Engineer: Two chains, then. The target is a TetR/AcrR family transcriptional regulator from Actinomycetes, possibly one domain of it: MPKVSDAHRAARREQILDAAMVRFADNGFQATGMADVIAATGLSAGAVYRYFKSKDELIEAIVDRVLNRTADRFTELLASGSVPEPGEAVRIGVEAINEVASRAPVEVGRLAVQAWGEALRNERVSAVVRTAYSTIKGYYAEVSRRAIEAGTMPADADPDALASAMYSLTAGYVLQRTLQLRGRCKGVRRRGRSAPRWAQGSLTPQVRQLR
The binder is a 94-residue minibinder, and this is its starting sequence: SSAMLLWLIDILEDITESVEDPDVLADNAIAFIVYLIGLMEMIEILLKDKSVSKKDKKRLRKLYKIAKYVYKGLVKYVKEEEEEDDDDDDDDDD

Predicted structure:
Amino acid sequence: MPKVSDAHRAARREQILDAAMVRFADNGFQATGMADVIAATGLSAGAVYRYFKSKDELIEAIVDRVLNRTADRFTELLASGSVPEPGEAVRIGVEAINEVASRAPVEVGRLAVQAWGEALRNERVSAVVRTAYSTIKGYYAEVSRRAIEAGTMPADADPDALASAMYSLTAGYVLQRTLQLRGRCKGVRRRGRSAPRWAQGSLTPQVRQLR
Amino acid sequence: SSAMLLWLIDILEDITESVEDPDVLADNAIAFIVYLIGLMEMIEILLKDKSVSKKDKKRLRKLYKIAKYVYKGLVKYVKEEEEEDDDDDDDDDD
Repeated sequence: MPKVSDAHRAARREQILDAAMVRFADNGFQATGMADVIAATGLSAGAVYRYFKSKDELIEAIVDRVLNRTADRFTELLASGSVPEPGEAVRIGVEAINEVASRAPVEVGRLAVQAWGEALRNERVSAVVRTAYSTIKGYYAEVSRRAIEAGTMPADADPDALASAMYSLTAGYVLQRTLQLRGRCKGVRRRGRSAPRWAQGSLTPQVRQLR
Repeated sequence: SSAMLLWLIDILEDITESVEDPDVLADNAIAFIVYLIGLMEMIEILLKDKSVSKKDKKRLRKLYKIAKYVYKGLVKYVKEEEEEDDDDDDDDDD
């Protein structure tokens, strides 16, 4: 019985997804067509369409892979049985995101940000985004519940509010990392502008004094 | 929780340093807004925590004040950038 043909189909599907990820990361979901993806795979149109019947199916599969790999890391953190204090948990979560990102052939944060935007108009992508959100928030909620049980947070603290705050810090990190990797955009924007007055000057020393 | 306070200070210090560079500010304004929302929410929770010392609560209130000031500046900055981009990219299609 040919187990090899199942592995071959999975490998071919992954090949198509990898090529599509590169195109979508470079040009965005809206600007990239199926013809662009097909050309990038080096396969015939018929071969690609055998695996993915539409651009939306391809986008959904990519979003699923990108977000679920990140969410799987958080599931593994939870399953490990070691549940750190909330601040350390966010630090560990950010490190896990960095590890997933370092293994990808593209900057996965670029795809994650596009997925968040796509979710506004695409129900299947929205479902994937919500599932990933619930998984990551679930880890932070468990960290928060454990901190309350251990007495390191108040007995009447709201673990969902804590988890939301921790998730917001994590999402901010993803956005910052994604936007900072656009080095060429620095030369294109608003040359010669100064930072706004509220951004100039003395805030950093004031923050440092709080140490 | 002293570790939490130091970590929140680290985040805000990094943001305040970063916004002084107009290119970094332009590239990261939205990310900094999201960071500051999470940071302010965490501070609000810690301010209600009876186990946090009065000294640390004073530090948290000062941190919050700075975070809110930067947050408001960033929101205004992003709105002004949107208006500028709309003017540049809008529709002289007619």
What does the site look like?

Analyst: It is mostly helical. P86, G87 and V90 lie at one edge, the stretch from A161 to Q180 runs through the middle, and W198 to L210 forms another flank. Loops around T152 to D156 and R190 to P196 complete it. The surface is largely greasy, with positive charge at R190, R193, R208 and R211. In the starting model, binder helix 1 lays W7, I9 and L12 against V90, L169, V207 and L210, while its acids D10, E13 and E17 pair with R208 and R211. Helix 2 crosses the middle, and helix 3 covers L210, V207 and W198. These structures and binding verdicts alike are predicted by computer; nothing here has been measured.

Engineer: Trial 1 is E20I, on helix 1. How does it fare?

Analyst: It is far less likely to bind, by the model, so the parent sequence stays as it is. E20 sits only loosely near the target's A195, A199, G201 and T204. With I20, the prediction no longer settles on a trustworthy placement, so there are no new contacts to read. The old ones are too slight to explain so large a drop.

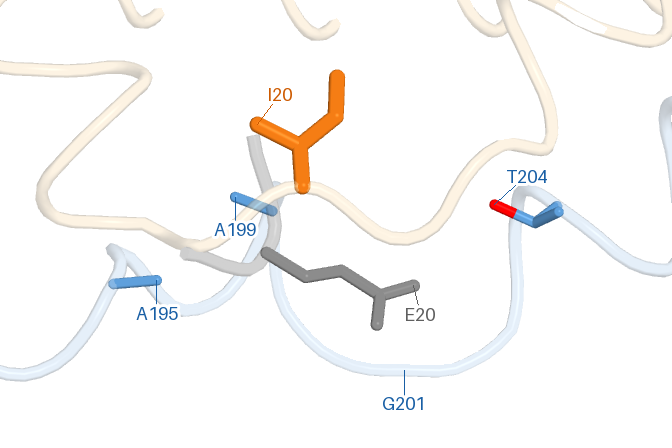
E20I, with the variant laid onto the earlier design's pose, near target residues A195, A199, G201 and T204; the old side chain is gray, the new one orange and the target's residues blue. Throughout, dashed lines are the polar contacts of just the one model drawn; the text counts only contacts that most of the models share.

Engineer: Trial 2 combines I9K/I11L on helix 1 with Y35W on helix 2.

Analyst: Predicted binding is greatly reduced, and the parent sequence is kept. I9 rests on the target's V207, L210 and R211, I11 lightly meets L169, and Y35 lies against G172, Y173 and Q176 with a hydrogen bond to Q176. The variant has no reliable pose. One plausible reason is that K9 brings a positive charge close to R211, but the three mutations are not separated.

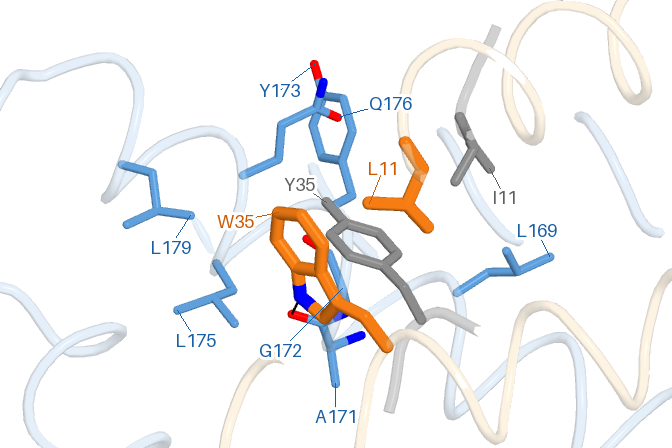
Y35W and I11L, with target residues L169, A171, G172, Y173, L175, Q176 and L179.

Engineer: Trial 3 returns to position 35 with Y35I, joined by E41Q on the same helix and S51Q in the following loop.

Analyst: This set outperforms the parent sequence in silico, and all three mutations are carried forward. The contacts alone would not suggest it: Y35 gives up Y173, Q176 and its hydrogen bond, and I35 keeps only G172. Q41 stays loosely beside S164 and A165, and position 51 has no lasting contact either way. Elsewhere, M4 moves from G87 to M153, and W7 picks up G87. An aliphatic side chain may suit the surface at G172 better, though the gain belongs to the set.

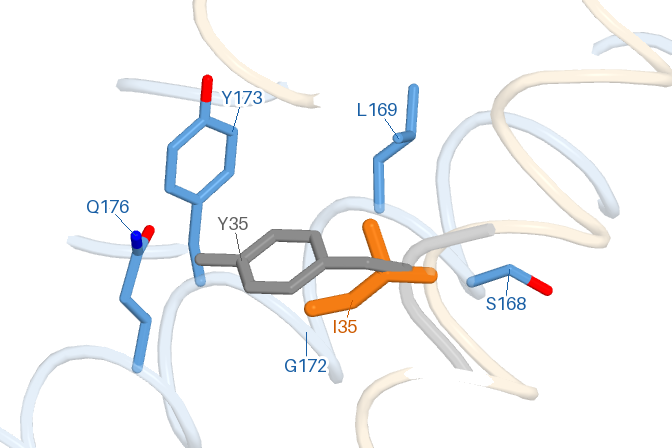
Y35I, with target residues S168, L169, G172, Y173 and Q176.

Engineer: Trial 4 is D14E/R59L/L74P, one mutation on helix 1 and two on helix 3.

Analyst: It is computed to be strongly unfavorable, so none of it is kept. D14 has no lasting contact with the target. The R59 side chain hydrogen-bonds to the backbone of L210, and L74 rests on W198. No dependable pose remains with the new residues. Proline commonly disrupts helices, which makes L74P a natural suspect, but no variant isolates it.

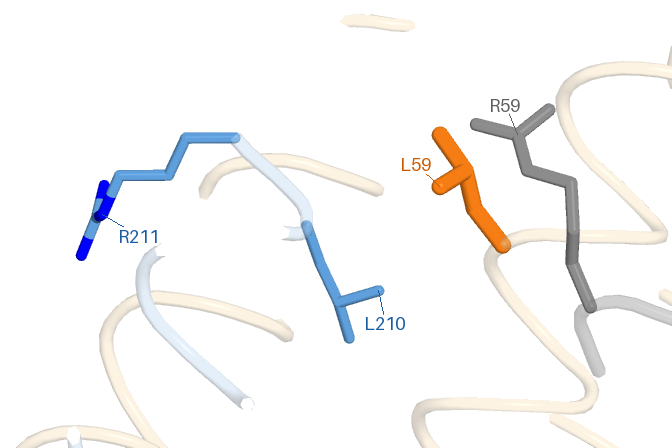
R59L, with target residues L210 and R211.

Engineer: Trial 5 is a single mutation on helix 2, N28V.

Analyst: The variant underperforms by a wide margin in silico, and N28 stays. In the parent sequence N28 only brushes the target's L179. A valine might be expected to get along with a leucine, yet the model finds no placement it can trust. The contacts do not explain this.

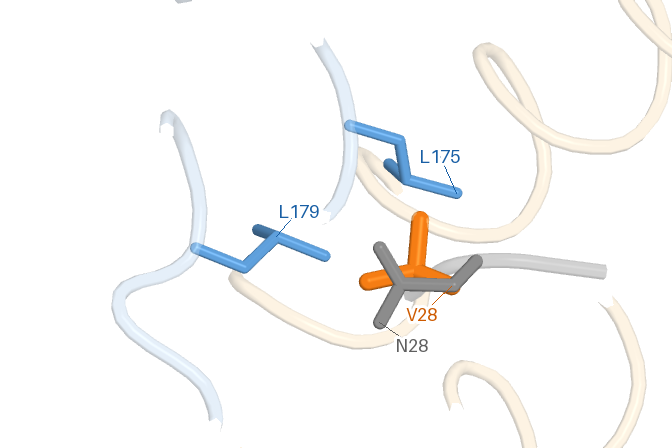
N28V, with target residues L175 and L179.

Engineer: Trial 6 swaps an acid for a greasy residue on helix 1: E17L.

Analyst: Predicted binding is reduced, though not drastically, and E17 is retained. Its side chain forms a salt bridge with the target's R208 and lies against T204. L17 keeps the hydrogen bond to T204, which comes from the binder's backbone, but loses the other two interactions. Small shifts follow at M4, W7 and D23. The likely cost is the lost charge pairing, since leucine cannot answer an arginine.

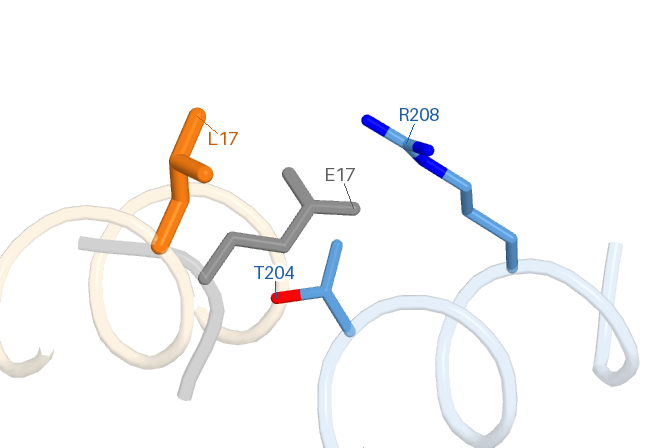
E17L, with target residues T204 and R208.

Engineer: Trial 7 is V19I, also on helix 1.

Analyst: It is more likely to bind, by the model, and I19 joins the parent sequence. Valine and isoleucine touch the same target residues, W198 and A199. Q41 now settles against A165, while L25 loses W198. The slightly larger side chain may simply fill the greasy surface beside W198 better.

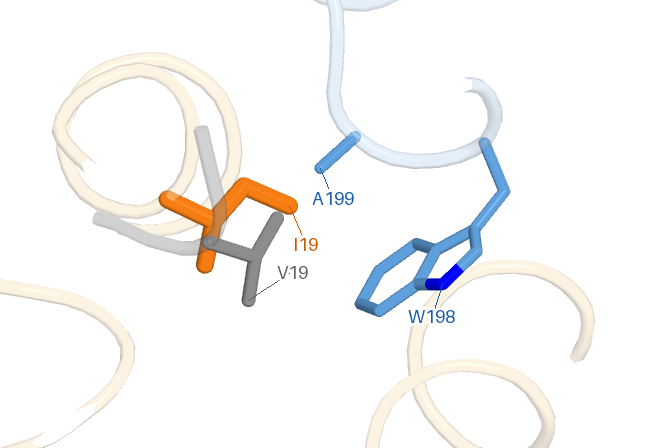
V19I, with target residues W198 and A199.

Engineer: Trial 8 puts three mutations on helix 2: D23W/D27E/I45M.

Analyst: The set is computed to be unfavorable, and the parent sequence stands. W23 gains a contact with R184, and M45 keeps A161 and L162 while adding D158. On the other side, D27 had a salt bridge with R189, whereas E27 only grazes L179 and G183. E84 also loses its salt bridge with R190. Lost charge pairing may outweigh the added bulk, but the mutations cannot be told apart here.

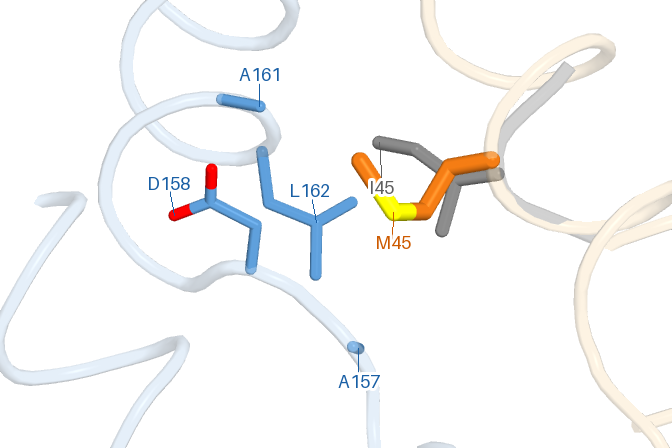
I45M, with target residues A157, D158, A161 and L162.

Engineer: Trial 9 trims one carbon from helix 2 with I37V.

Analyst: Predicted binding is essentially unchanged, so I37 remains. Both side chains meet S168 only lightly. The salt bridge between E84 and R190 disappears, without visible effect on the prediction. A small change at a lightly used position probably matters little.

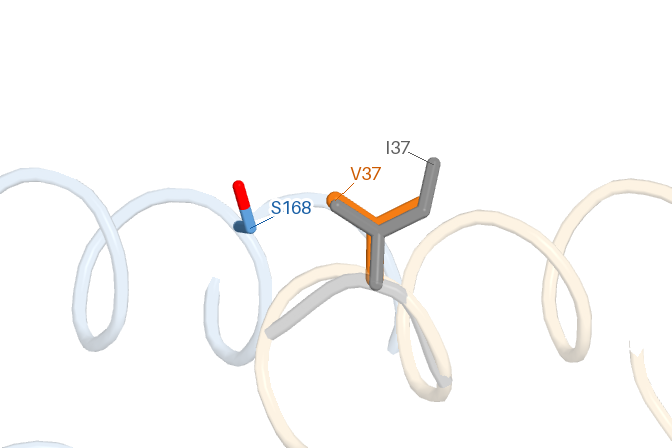
I37V, with target residue S168.

Engineer: Trial 10 is D49S, in the loop after helix 2.

Analyst: The mutation outperforms the parent sequence in silico and is carried forward. D49 lies against P154 but also places its negative charge near the target's D156. S49 keeps P154 and forms a hydrogen bond with D156, and the backbone of K50 adds another. I11 now rests on L169 and L46 on P154, while E84 again loses R190. Relief of the repulsion between two acids is a likely reason.

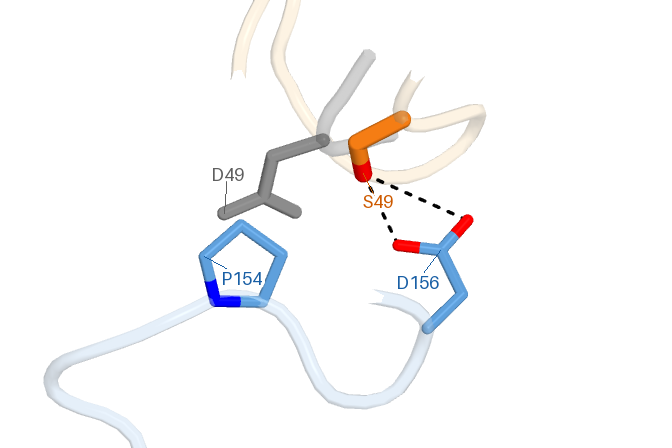
D49S, with target residues P154 and D156.

Engineer: Trial 11 trims three side chains: I35A on helix 2, V52A in the loop and Y69F on helix 3.

Analyst: It is less likely to bind, by the model, and is not adopted. I35 rests on G172 and Y173, while A35 only skims S168, L169 and G172. V52 loses P154 on becoming alanine, and Q41 loses a hydrogen bond to S168. F69 keeps both of the tyrosine's contacts, W198 and L203. Lost greasy bulk at 35 and 52 fits the decline, without showing which matters more.

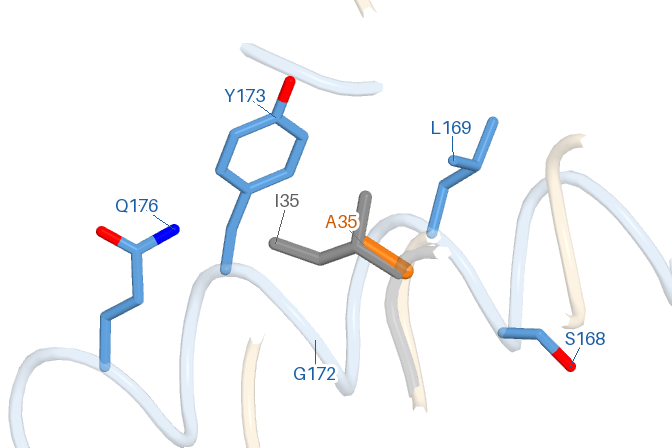
I35A, with target residues S168, L169, G172, Y173 and Q176.

Engineer: Trial 12 tests position 69 alone, with Y69L.

Analyst: There is no real change in predicted binding, and Y69 stays. The tyrosine lies against W198 and L203; the leucine leaves W198 and only lightly meets L203. E20 gains a hydrogen bond to T204, which may offset part of the loss.

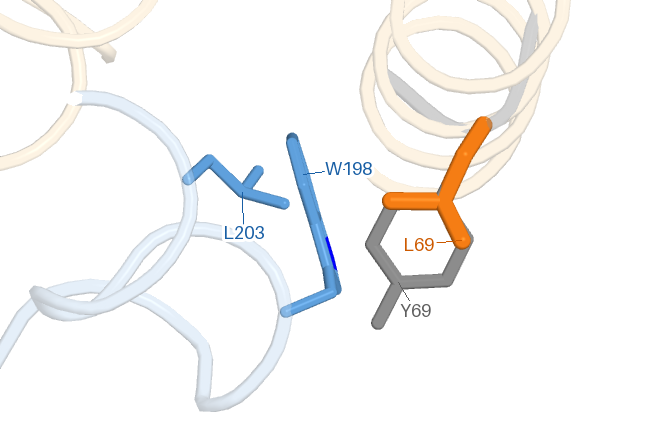
Y69L, with target residues W198 and L203.

Engineer: Trial 13 places a large aromatic on helix 2: A26F.

Analyst: The model rates it level with the parent sequence, so A26 is kept. The alanine sits at the fringe, just reaching R190, and F26 makes no lasting contact at all. Its extra bulk probably finds nothing to rest against.

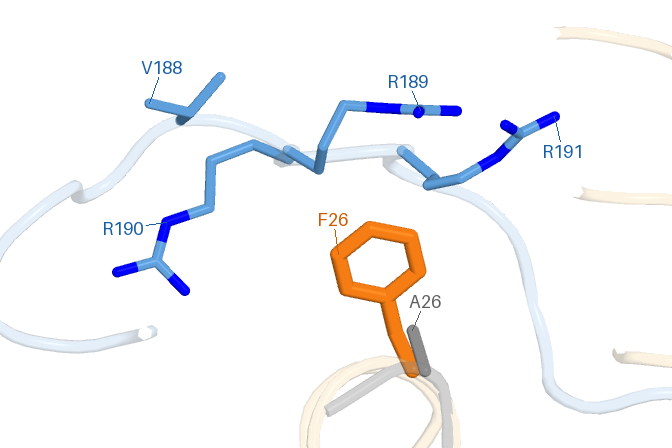
A26F, with target residues V188, R189, R190 and R191.

Engineer: Trial 14 is M4E on helix 1 with G73A/Y77R on helix 3.

Analyst: Computed binding holds steady, and the parent sequence is unaltered. M4 covers P86 and M153; E4 trades P86 for T152. A73 rests on W198, which G73 only skims, and L25 reaches W198 too. R77 has a weaker hold on P196 than Y77 does. Gains and losses may cancel, but the set cannot show what each mutation does alone.

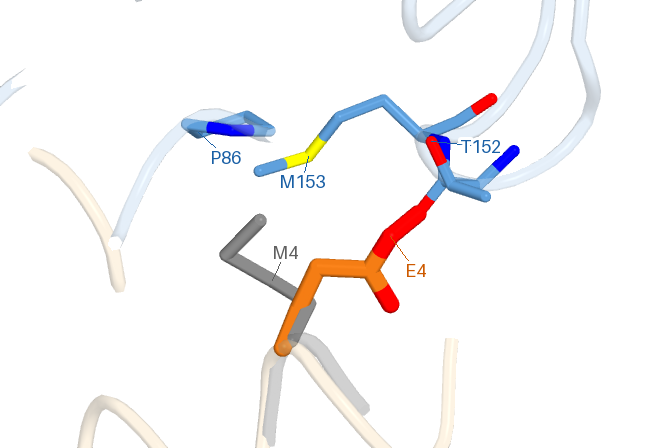
M4E, with target residues P86, T152 and M153.

Engineer: Trial 15 isolates a mutation seen earlier in a set: D27E, on helix 2.

Analyst: It neither improves nor reduces predicted binding noticeably, so D27 stays. In this parent sequence D27 merely brushes L179 and has no salt bridge to lose. E27 reaches Q180, and E84 pairs with R193. Both residues are acids, differing only in length, so a small effect is plausible.

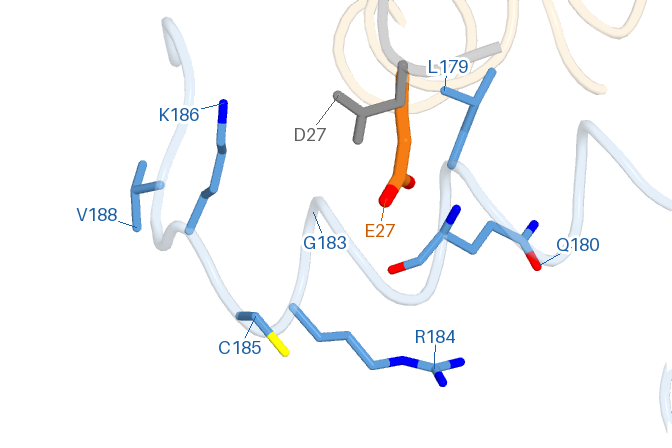
D27E, with target residues L179, Q180, G183, R184, C185, K186 and V188.

Engineer: Which sequence stands as the overall best?

Analyst: The parent sequence after trial 10, which carries Y35I/E41Q/S51Q, V19I and D49S. It is computed to be far more favorable than the start, with a confidently predicted interface. In it, the Q41 side chain hydrogen-bonds to S168 and that of Q51 to the backbone of A155. The final sequence is: SSAMLLWLIDILEDITESIEDPDVLADNAIAFIVILIGLMQMIEILLKSKQVSKKDKKRLRKLYKIAKYVYKGLVKYVKEEEEEDDDDDDDDDD

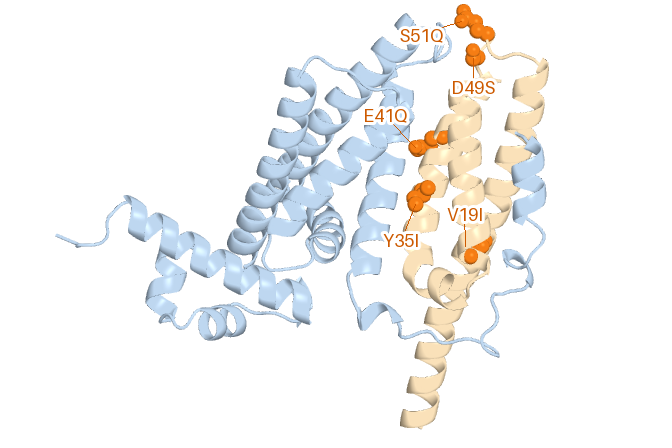
The whole final complex, with the target in pale blue, the binder in pale orange and the side chains that differ from the start as orange spheres.

Engineer: What does this target want from a binder?

Analyst: The predictions favor a greasy core with acids at one edge. On helix 1, W7, I9, I11 and L12 cover V90, L169, V207 and L210, and hydrophobic side chains look right there; a lysine at 9 appears only in a failed set. D10, E13 and E17 face R208 and R211. Of these only E17 is tested, and it favors keeping the acid. Position 19 prefers isoleucine to valine beside W198.

On helix 2, position 35 seems to suit a mid-sized aliphatic: isoleucine appears in an improved set, tryptophan and alanine in worse ones, though never alone. In the loop, position 49 favors a small, polar, uncharged residue near D156, and V52 probably helps by covering P154. On helix 3, L63 and I66 supply greasy contacts to L210 and V207, while position 69 tolerates leucine.

The predictions advise against an acid beside D156, and against E20I and N28V, even though the contacts do not say why. Proline within helix 3 is a reasonable thing to avoid, though it is untested alone. Positions 26, 27 and 37 offer little: the single mutations tried there leave predicted binding about where it was.